Q: The target is a SPOR domain-containing protein from Photobacterium, possibly just one domain of it: ATEATEATEATEATEATEVVKTPSIVAAKAIETPPSAAVSVISAPASKLDWSLKLVADQQQLAAVKSTHYALQLAATQSLAAAAEFMTTHNVTDAMIYQTVRNQQSWFIVVTGDYATASQARTAKNQLPSSLQQLKPWLKSYRKITQEMDRLK

The starting design is a 64-residue minibinder: DEEDDDILSDSAEDELMYAMYQAGQLIKRGKRREALRYAENFFRRRGGKQMRQQFLNFLKIEMP

Computed backbone of the complex, before any changes:
Amino acid sequence: ATEATEATEATEATEATEVVKTPSIVAAKAIETPPSAAVSVISAPASKLDWSLKLVADQQQLAAVKSTHYALQLAATQSLAAAAEFMTTHNVTDAMIYQTVRNQQSWFIVVTGDYATASQARTAKNQLPSSLQQLKPWLKSYRKITQEMDRLK
Amino acid sequence: DEEDDDILSDSAEDELMYAMYQAGQLIKRGKRREALRYAENFFRRRGGKQMRQQFLNFLKIEMP
């Protein structure tokens, strides 16, 4: 054998755990409160920190979605406060917010859903509550959402 | 009557959002009548129920 063949199999032992989960997500939902007179309700929605944290988390979630998927755009607003008010008024707890720039102007975009095809997104649009259907949400690809978020980096 | 107006091209979306920004500036200056006139002119150039509704939604958010 005149050939010095070096077969290096860099095989690292993969963790034998079938799934490593960090379920230490605190169900950040408050414990269901009975209807007691805990009426600090006036101050709860004014938490600017919570909305800023949501913005960051939502943008990370959106960036992880496959670019060929679709969402429904519900609103475009000029401030995080306006987006927060929109989501509170329409009670859309599963909507996500991201920030972008268009024409040198900052925008906050509210989107919902994650659909593998445009047809699935259209079906979901037609199943929205009527108050949301009246807004005529439109389909937006996750490629586009990601490109818009990248305009700020 | 055609379909697929629920997806906007990049150029259409840019045009819409530029127009909405301009109307929003008029609203911030207290010029609501001018903002509505600006929107009406935009609708006249750009037909389409989708873009019209998006513009109206924006105005409602900015002029509570």

Where do they meet?

A: The binder's opening loop and its first and third helices lie against the target. The site includes aromatic Phe86, Trp107 and Trp138, the Leu135 to Leu139 stretch, and positively charged Arg102, Arg122, Lys125, Lys140 and Lys144. Every structure and binding outcome here is computed, not measured.

Q: What does Gln50Tyr do in the binder's third helix? The glutamine hydrogen-bonds to the backbone of target Lys136 and rests against that residue and Trp138.

A: Predicted binding is improved. Tyr50 lies against target Lys136, Pro137 and Trp138 and hydrogen-bonds to Lys125. Its ring probably covers this patch more fully, while its hydroxyl reaches a new partner. Binder Lys49 also meets target Lys136, though binder Tyr21 loses a hydrogen bond to target Gln105. This becomes the best design so far.

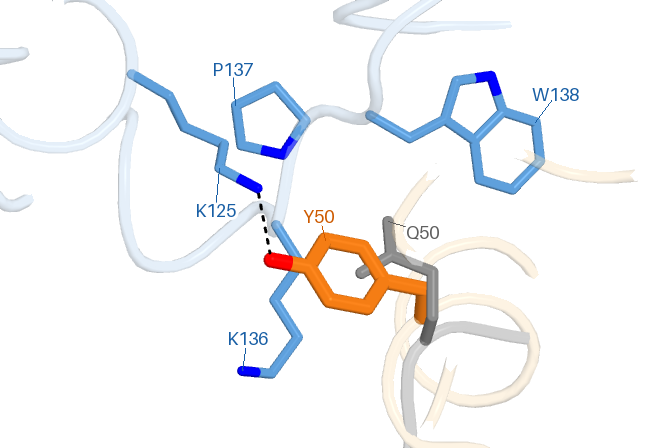
Gln50Tyr beside target Lys125, Lys136, Pro137 and Trp138, with the old side chain gray, the new one orange and the target's residues blue. Only one of the repeated predictions is pictured each time, with dashes for its possible hydrogen bonds; the discussion ignores those that don't recur across predictions.

Q: What about Gln54His, one turn along? Gln54 hydrogen-bonds to the backbone of target Leu135 and Lys136 and touches Trp138.

A: Predicted binding is unchanged. Histidine gives up those hydrogen bonds but sits against target Gln73 and Trp138, which may compensate. Gln54 stays.

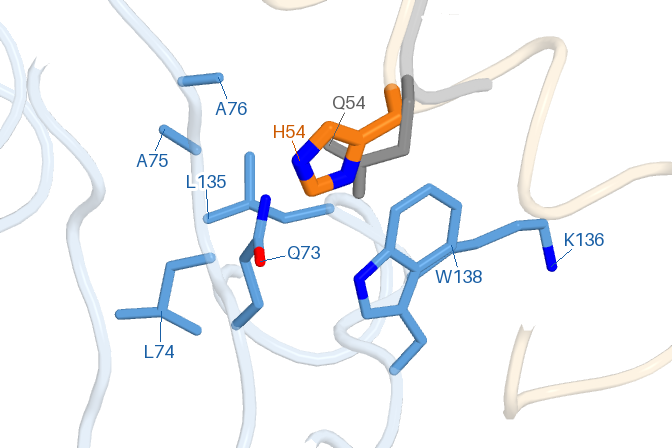
Gln54His with target Gln73, Leu135, Lys136 and Trp138.

Q: And Glu13Gln + Asp14Ser, in the first helix? Both acids form salt bridges with target Arg102. Glu13 also pairs with Lys140, touches Trp138 and lies near the like-charged Glu148.

A: The modelled interface is about as good as before, and neither edit is kept. Gln13 still touches target Trp138 and Ser14 hydrogen-bonds to Arg102, while binder Leu16 loses contact with Trp138. Either these salt bridges add little, or relief from the repulsion with Glu148 offsets their loss.

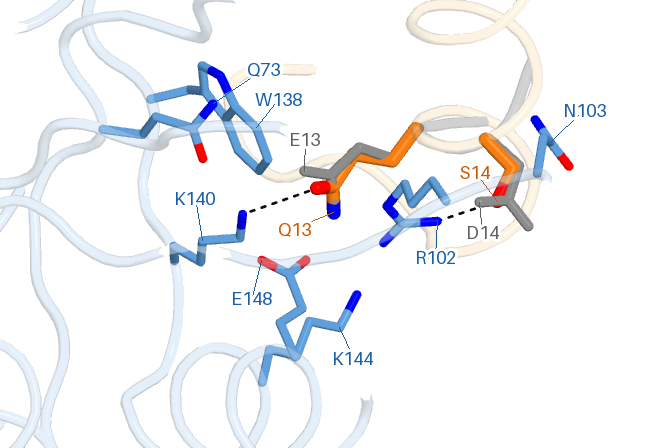
Glu13Gln + Asp14Ser near target Arg102, Trp138, Lys140 and Glu148.

Q: Pro64, at the binder's C-terminus, has no lasting contact with the target. How does Pro64Gln fare?

A: It gives a predicted gain and joins Tyr50 in the best design so far. Gln64 only grazes target Glu85, so the contacts do not explain the result.

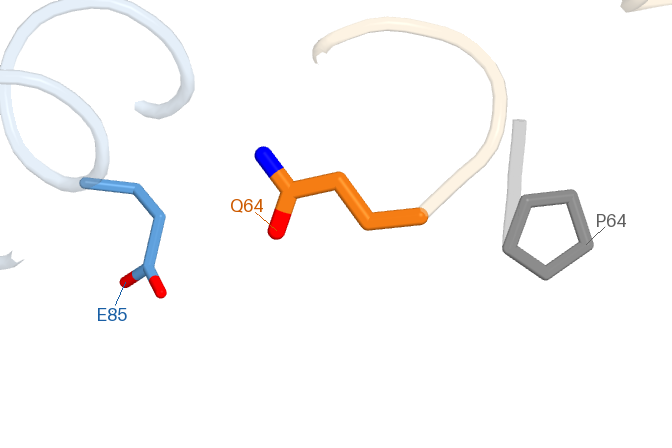
Pro64Gln beside target Glu85.

Q: What happens with Lys49Asn + Ile61Val? In the third helix, Lys49 leans on target Lys136 and Ile61 on Phe86.

A: Predicted binding is weaker, and the pair is dropped. Asn49 still meets target Lys136, but Val61 leaves Phe86 and only brushes Ala82. Binder Asp6 gains contact with target Leu139, and binder Gln54 a hydrogen bond to the Lys136 backbone. Valine may be too short to reach the aromatic ring, though neither edit is tested alone.

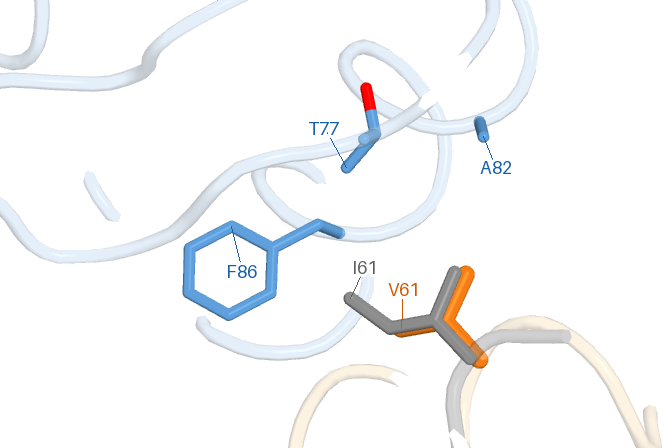
Ile61Val with target Thr77, Ala82 and Phe86.

Q: Does Lys28His matter? This first-helix lysine makes only glancing contact with target Gln78.

A: Predicted binding stays level. Histidine skims Gln78 just as lightly, suggesting a position at the rim of the interface. Lys28 remains.

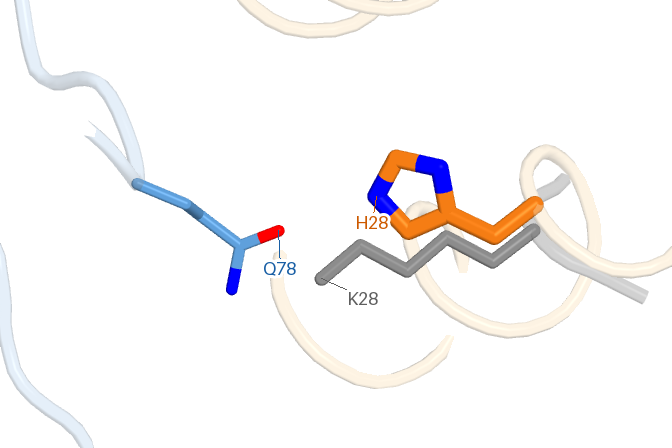
Lys28His beside target Gln78.

Q: What of Glu3Asp + Gln54His? Glu3, in the opening loop, has no steady partner, and in the current model Gln54 just rests on target Trp138.

A: There is no predicted gain or loss, so both are set aside. Asp3 stays free, while His54 hydrogen-bonds to target Gln73 and touches Ala75 and Trp138. Histidine again seems to fit without offering an advantage.

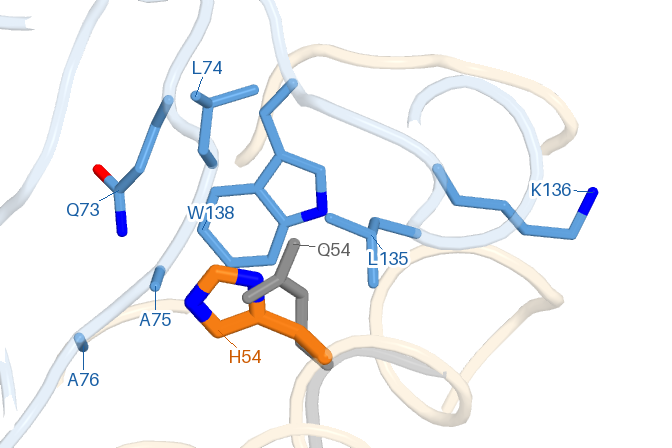
Gln54His among target Gln73, Ala75 and Trp138.

Q: Asp6, also in the opening loop, forms salt bridges with target Arg122 and Lys125, and its backbone hydrogen-bonds to that of Leu139. What does Asp6Asn do?

A: The modelled interface deteriorates. Asn6 keeps the backbone bond but loses the salt bridges. Binder Asp5 pairs with target Arg122 instead, and binder Lys49 leaves target Lys136. Asparagine is nearly the same shape as aspartate, so the missing negative charge is the likely cause. Asp6 is retained.

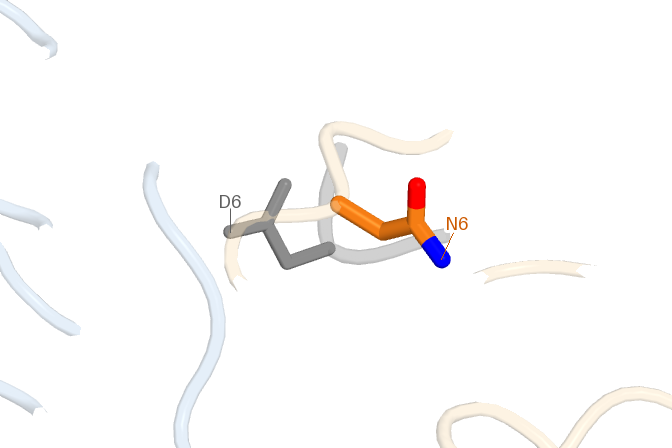
Asp6Asn, with the old binder laid onto the new pose and no target residue close enough to be drawn.

Q: And Leu8Tyr? This loop leucine lies against target Trp138.

A: Predicted binding is much the same. Tyr8 keeps that contact and adds a hydrogen bond, involving backbone, with target Lys144. Either side chain apparently covers the tryptophan well enough, and Leu8 stays.

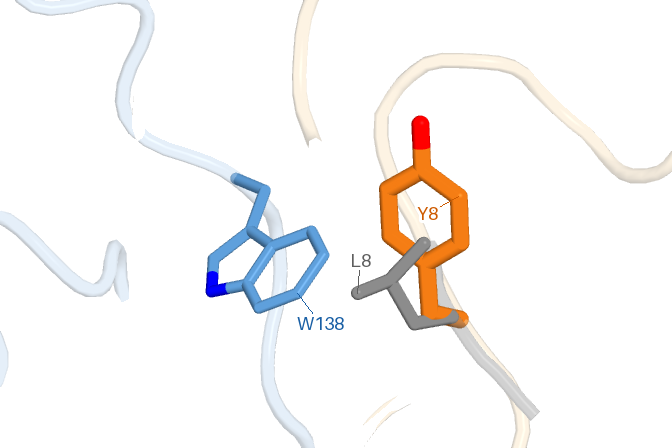
Leu8Tyr against target Trp138.

Q: How about Asp1Ser + Asp6Tyr? Asp1 has no settled contact, while Asp6 holds target Arg122, Lys125 and the Leu139 backbone.

A: Predicted binding is reduced, and the variant is discarded. Ser1 finds no partner. Tyr6 merely brushes target Arg122 and Leu139, without the salt bridges or backbone bond, and binder Lys49 again leaves target Lys136. The edits come together, but the result agrees with Asp6Asn in suggesting that position 6 needs its charge.

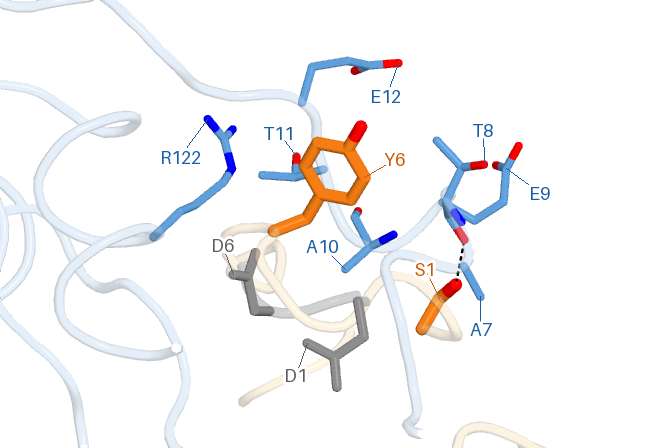
Asp1Ser + Asp6Tyr, with the old binder laid onto the new pose, shown with target Ala7 to Glu12 and Arg122.

Q: Glu2 makes no consistent contact with the target. What follows from reversing its charge with Glu2Arg?

A: Predicted binding is unaffected. Arg2 also stays clear of the target, which probably makes its charge unimportant. The edit is not kept.

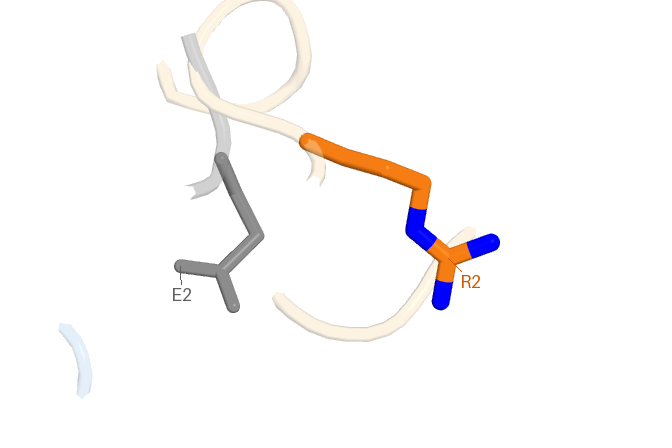
Glu2Arg, with the old binder laid onto the new pose and no target residue near enough to show.

Q: What does Gln54Arg do, where the glutamine sits against target Trp138?

A: It causes a large predicted loss, so Gln54 stays. Arg54 touches target Lys136 and Trp138 and hydrogen-bonds to the Lys136 backbone. Elsewhere, binder Asp10, Tyr18 and Lys49 lose target Arg102, Asn103 and Lys136 respectively, while binder Met17 gains target Ala76 and binder Glu62 bonds to the Gln78 backbone. A long, positive side chain may be hard to accommodate here, unsettling the wider interface.

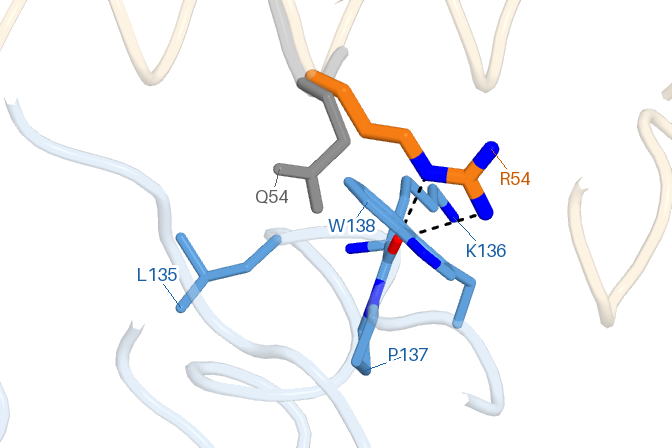
Gln54Arg near target Leu135, Lys136, Pro137 and Trp138, with the old binder laid onto the new pose.

Q: And Asn57Val? This third-helix asparagine touches target Leu135 and hydrogen-bonds to its backbone.

A: The modelled interface neither improves nor deteriorates. Val57 nestles against target Phe86 and Leu135, and binder Gln53 gains a hydrogen bond to the backbone of target Gln134. These contacts plausibly make up for the lost bond. Asn57 remains.

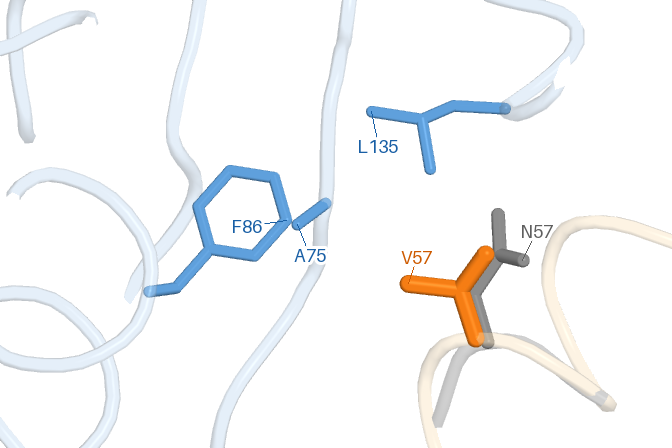
Asn57Val with target Ala75, Phe86 and Leu135.

Q: What about Asp1Asn + Glu13His? Asp1 is free. Glu13 touches target Trp138, pairs with Arg102, Lys140 and Lys144, and sits close to Glu148.

A: Predicted binding is stronger, making this the best design so far. Asn1 stays free, while His13 hydrogen-bonds to target Arg102 and lies against Trp138. Binder Gln54 regains its bonds to the backbone of target Leu135 and Lys136, though binder Asp10 loses its salt bridge to Arg102 and binder Leu16 leaves Trp138.

A mostly neutral ring may suit the tryptophan while avoiding repulsion from Glu148. However, removing that charge brings no predicted gain in Glu13Gln + Asp14Ser, and neither of the present edits is isolated, so the credit belongs to the pair.

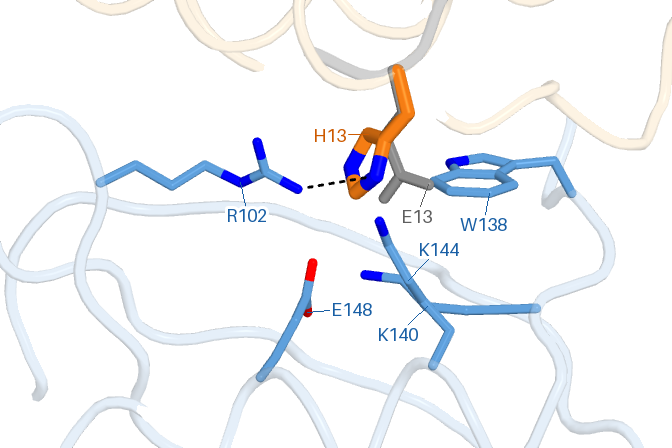
Glu13His near target Arg102, Trp138, Lys140, Lys144 and Glu148, with the old binder laid onto the new pose.

Q: How does Tyr18His + Phe58Val fare? Tyr18, in the first helix, contacts target Asn103, and Phe58, in the third, contacts Gln78 and Trp107.

A: This pair is predicted to destabilize the complex greatly and is dropped. His18 hardly reaches Asn103. Val58 touches target Ala76 and Trp107 but loses Gln78, and binder Ile61 comes away from target Phe86. Smaller side chains probably leave the interface underfilled, though the loss cannot be assigned to either edit.

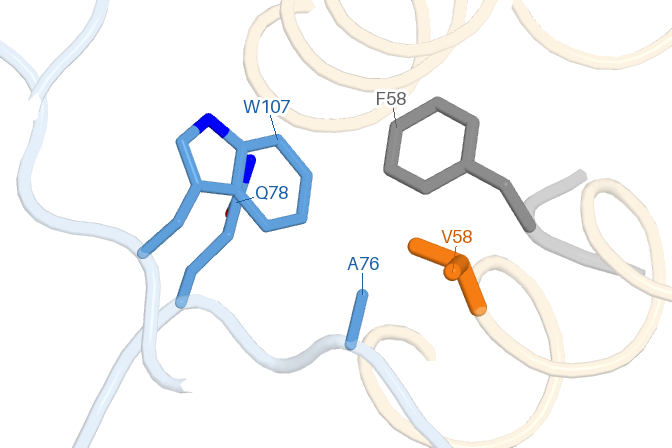
Phe58Val with target Ala76, Gln78 and Trp107.

Q: What happens with Gln54Lys? The glutamine now bonds to the backbone of target Leu135 and Lys136 and touches Trp138.

A: Predicted binding is far weaker, and Gln54 is retained. Lys54 bonds to the backbone of target Gln73 and Lys136 and still touches Trp138, but the binder shifts and its Tyr50 loses Trp138. With histidine tolerated and both arginine and lysine costly in the predictions, the likely problem is a long, positive side chain on an already positive target surface.

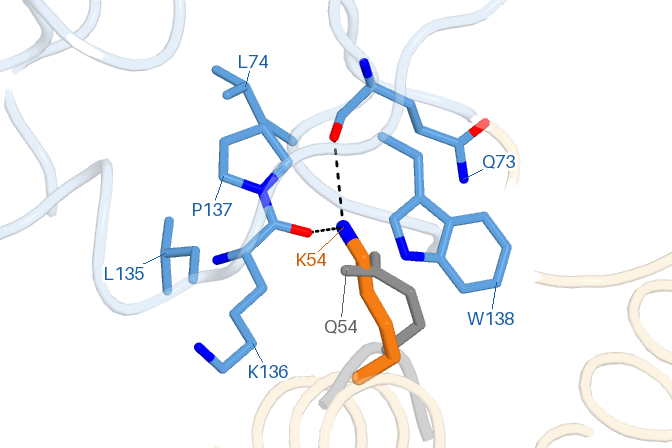
Gln54Lys among target Gln73, Leu135, Lys136 and Trp138.

Q: And Glu2Lys, where the glutamate still has no steady partner?

A: Predicted binding holds steady, and Glu2 stays. Like arginine, lysine finds no lasting contact, consistent with a loose end of the chain.

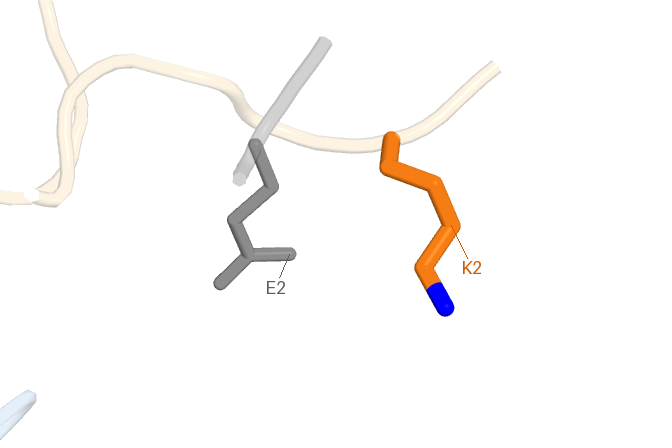
Glu2Lys, with the old binder laid onto the new pose and no target residue within drawing range.

Q: What does Glu3Asp do alone? Glu3 is also free of the target.

A: It leaves predicted binding unchanged and is not adopted. Asp3 keeps the charge and is equally unengaged.

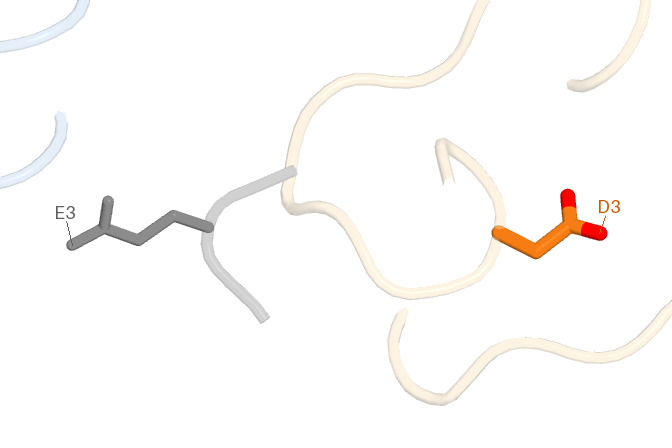
Glu3Asp, with the old binder laid onto the new pose and no target residue close enough to appear.

Q: What about Met17Thr? This first-helix methionine lies against target Arg102 and Trp107.

A: The modelled interface deteriorates sharply, so Met17 stays. Thr17 touches the same residues, so the contacts alone do not explain it. Threonine is shorter, more polar and less suited to a helix, and probably fills this space less well.

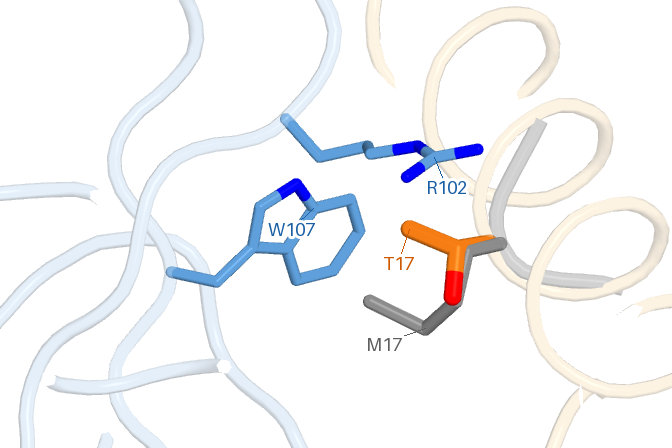
Met17Thr beside target Arg102 and Trp107.

Q: Which design is best overall?

A: The one carrying Asp1Asn + Glu13His + Gln50Tyr + Pro64Gln. Its predicted binding is far stronger than the starting design's, and its interface is modelled with confidence. Its sequence is: NEEDDDILSDSAHDELMYAMYQAGQLIKRGKRREALRYAENFFRRRGGKYMRQQFLNFLKIEMQ

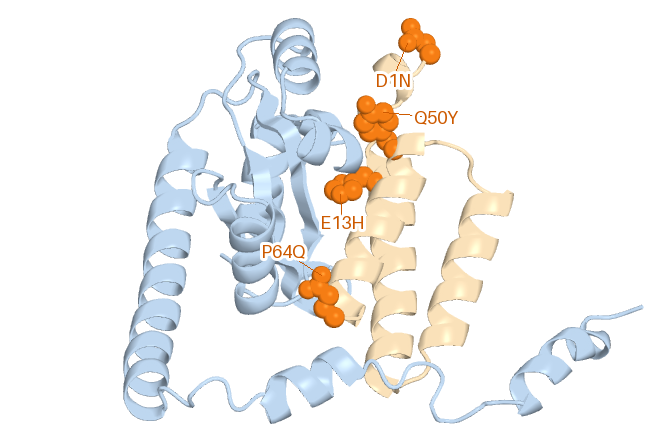
The final complex, with the target pale blue, the binder pale orange and the side chains that differ from the start as orange spheres.

Q: So what does this target want from a binder?

A: The predictions favor good coverage of its aromatic residues. That means tyrosine at binder position 50, over target Pro137 and Trp138, and a long nonpolar side chain such as methionine at 17, against Trp107. Paired edits also suggest keeping binder Tyr18, Phe58 and Ile61 bulky.

Among polar contacts, they favor aspartate at binder position 6, facing target Arg122 and Lys125, and glutamine or histidine at 54, beside Trp138. Binder His13 is favored together with Asn1, and Gln64 for no clear structural reason. Positions 2, 3, 8, 28 and 57 tolerate the replacements tried.

The changes to avoid, as predicted, are arginine or lysine at binder position 54, removing the charge at 6, and shrinking the side chains that meet target Trp107 and Phe86.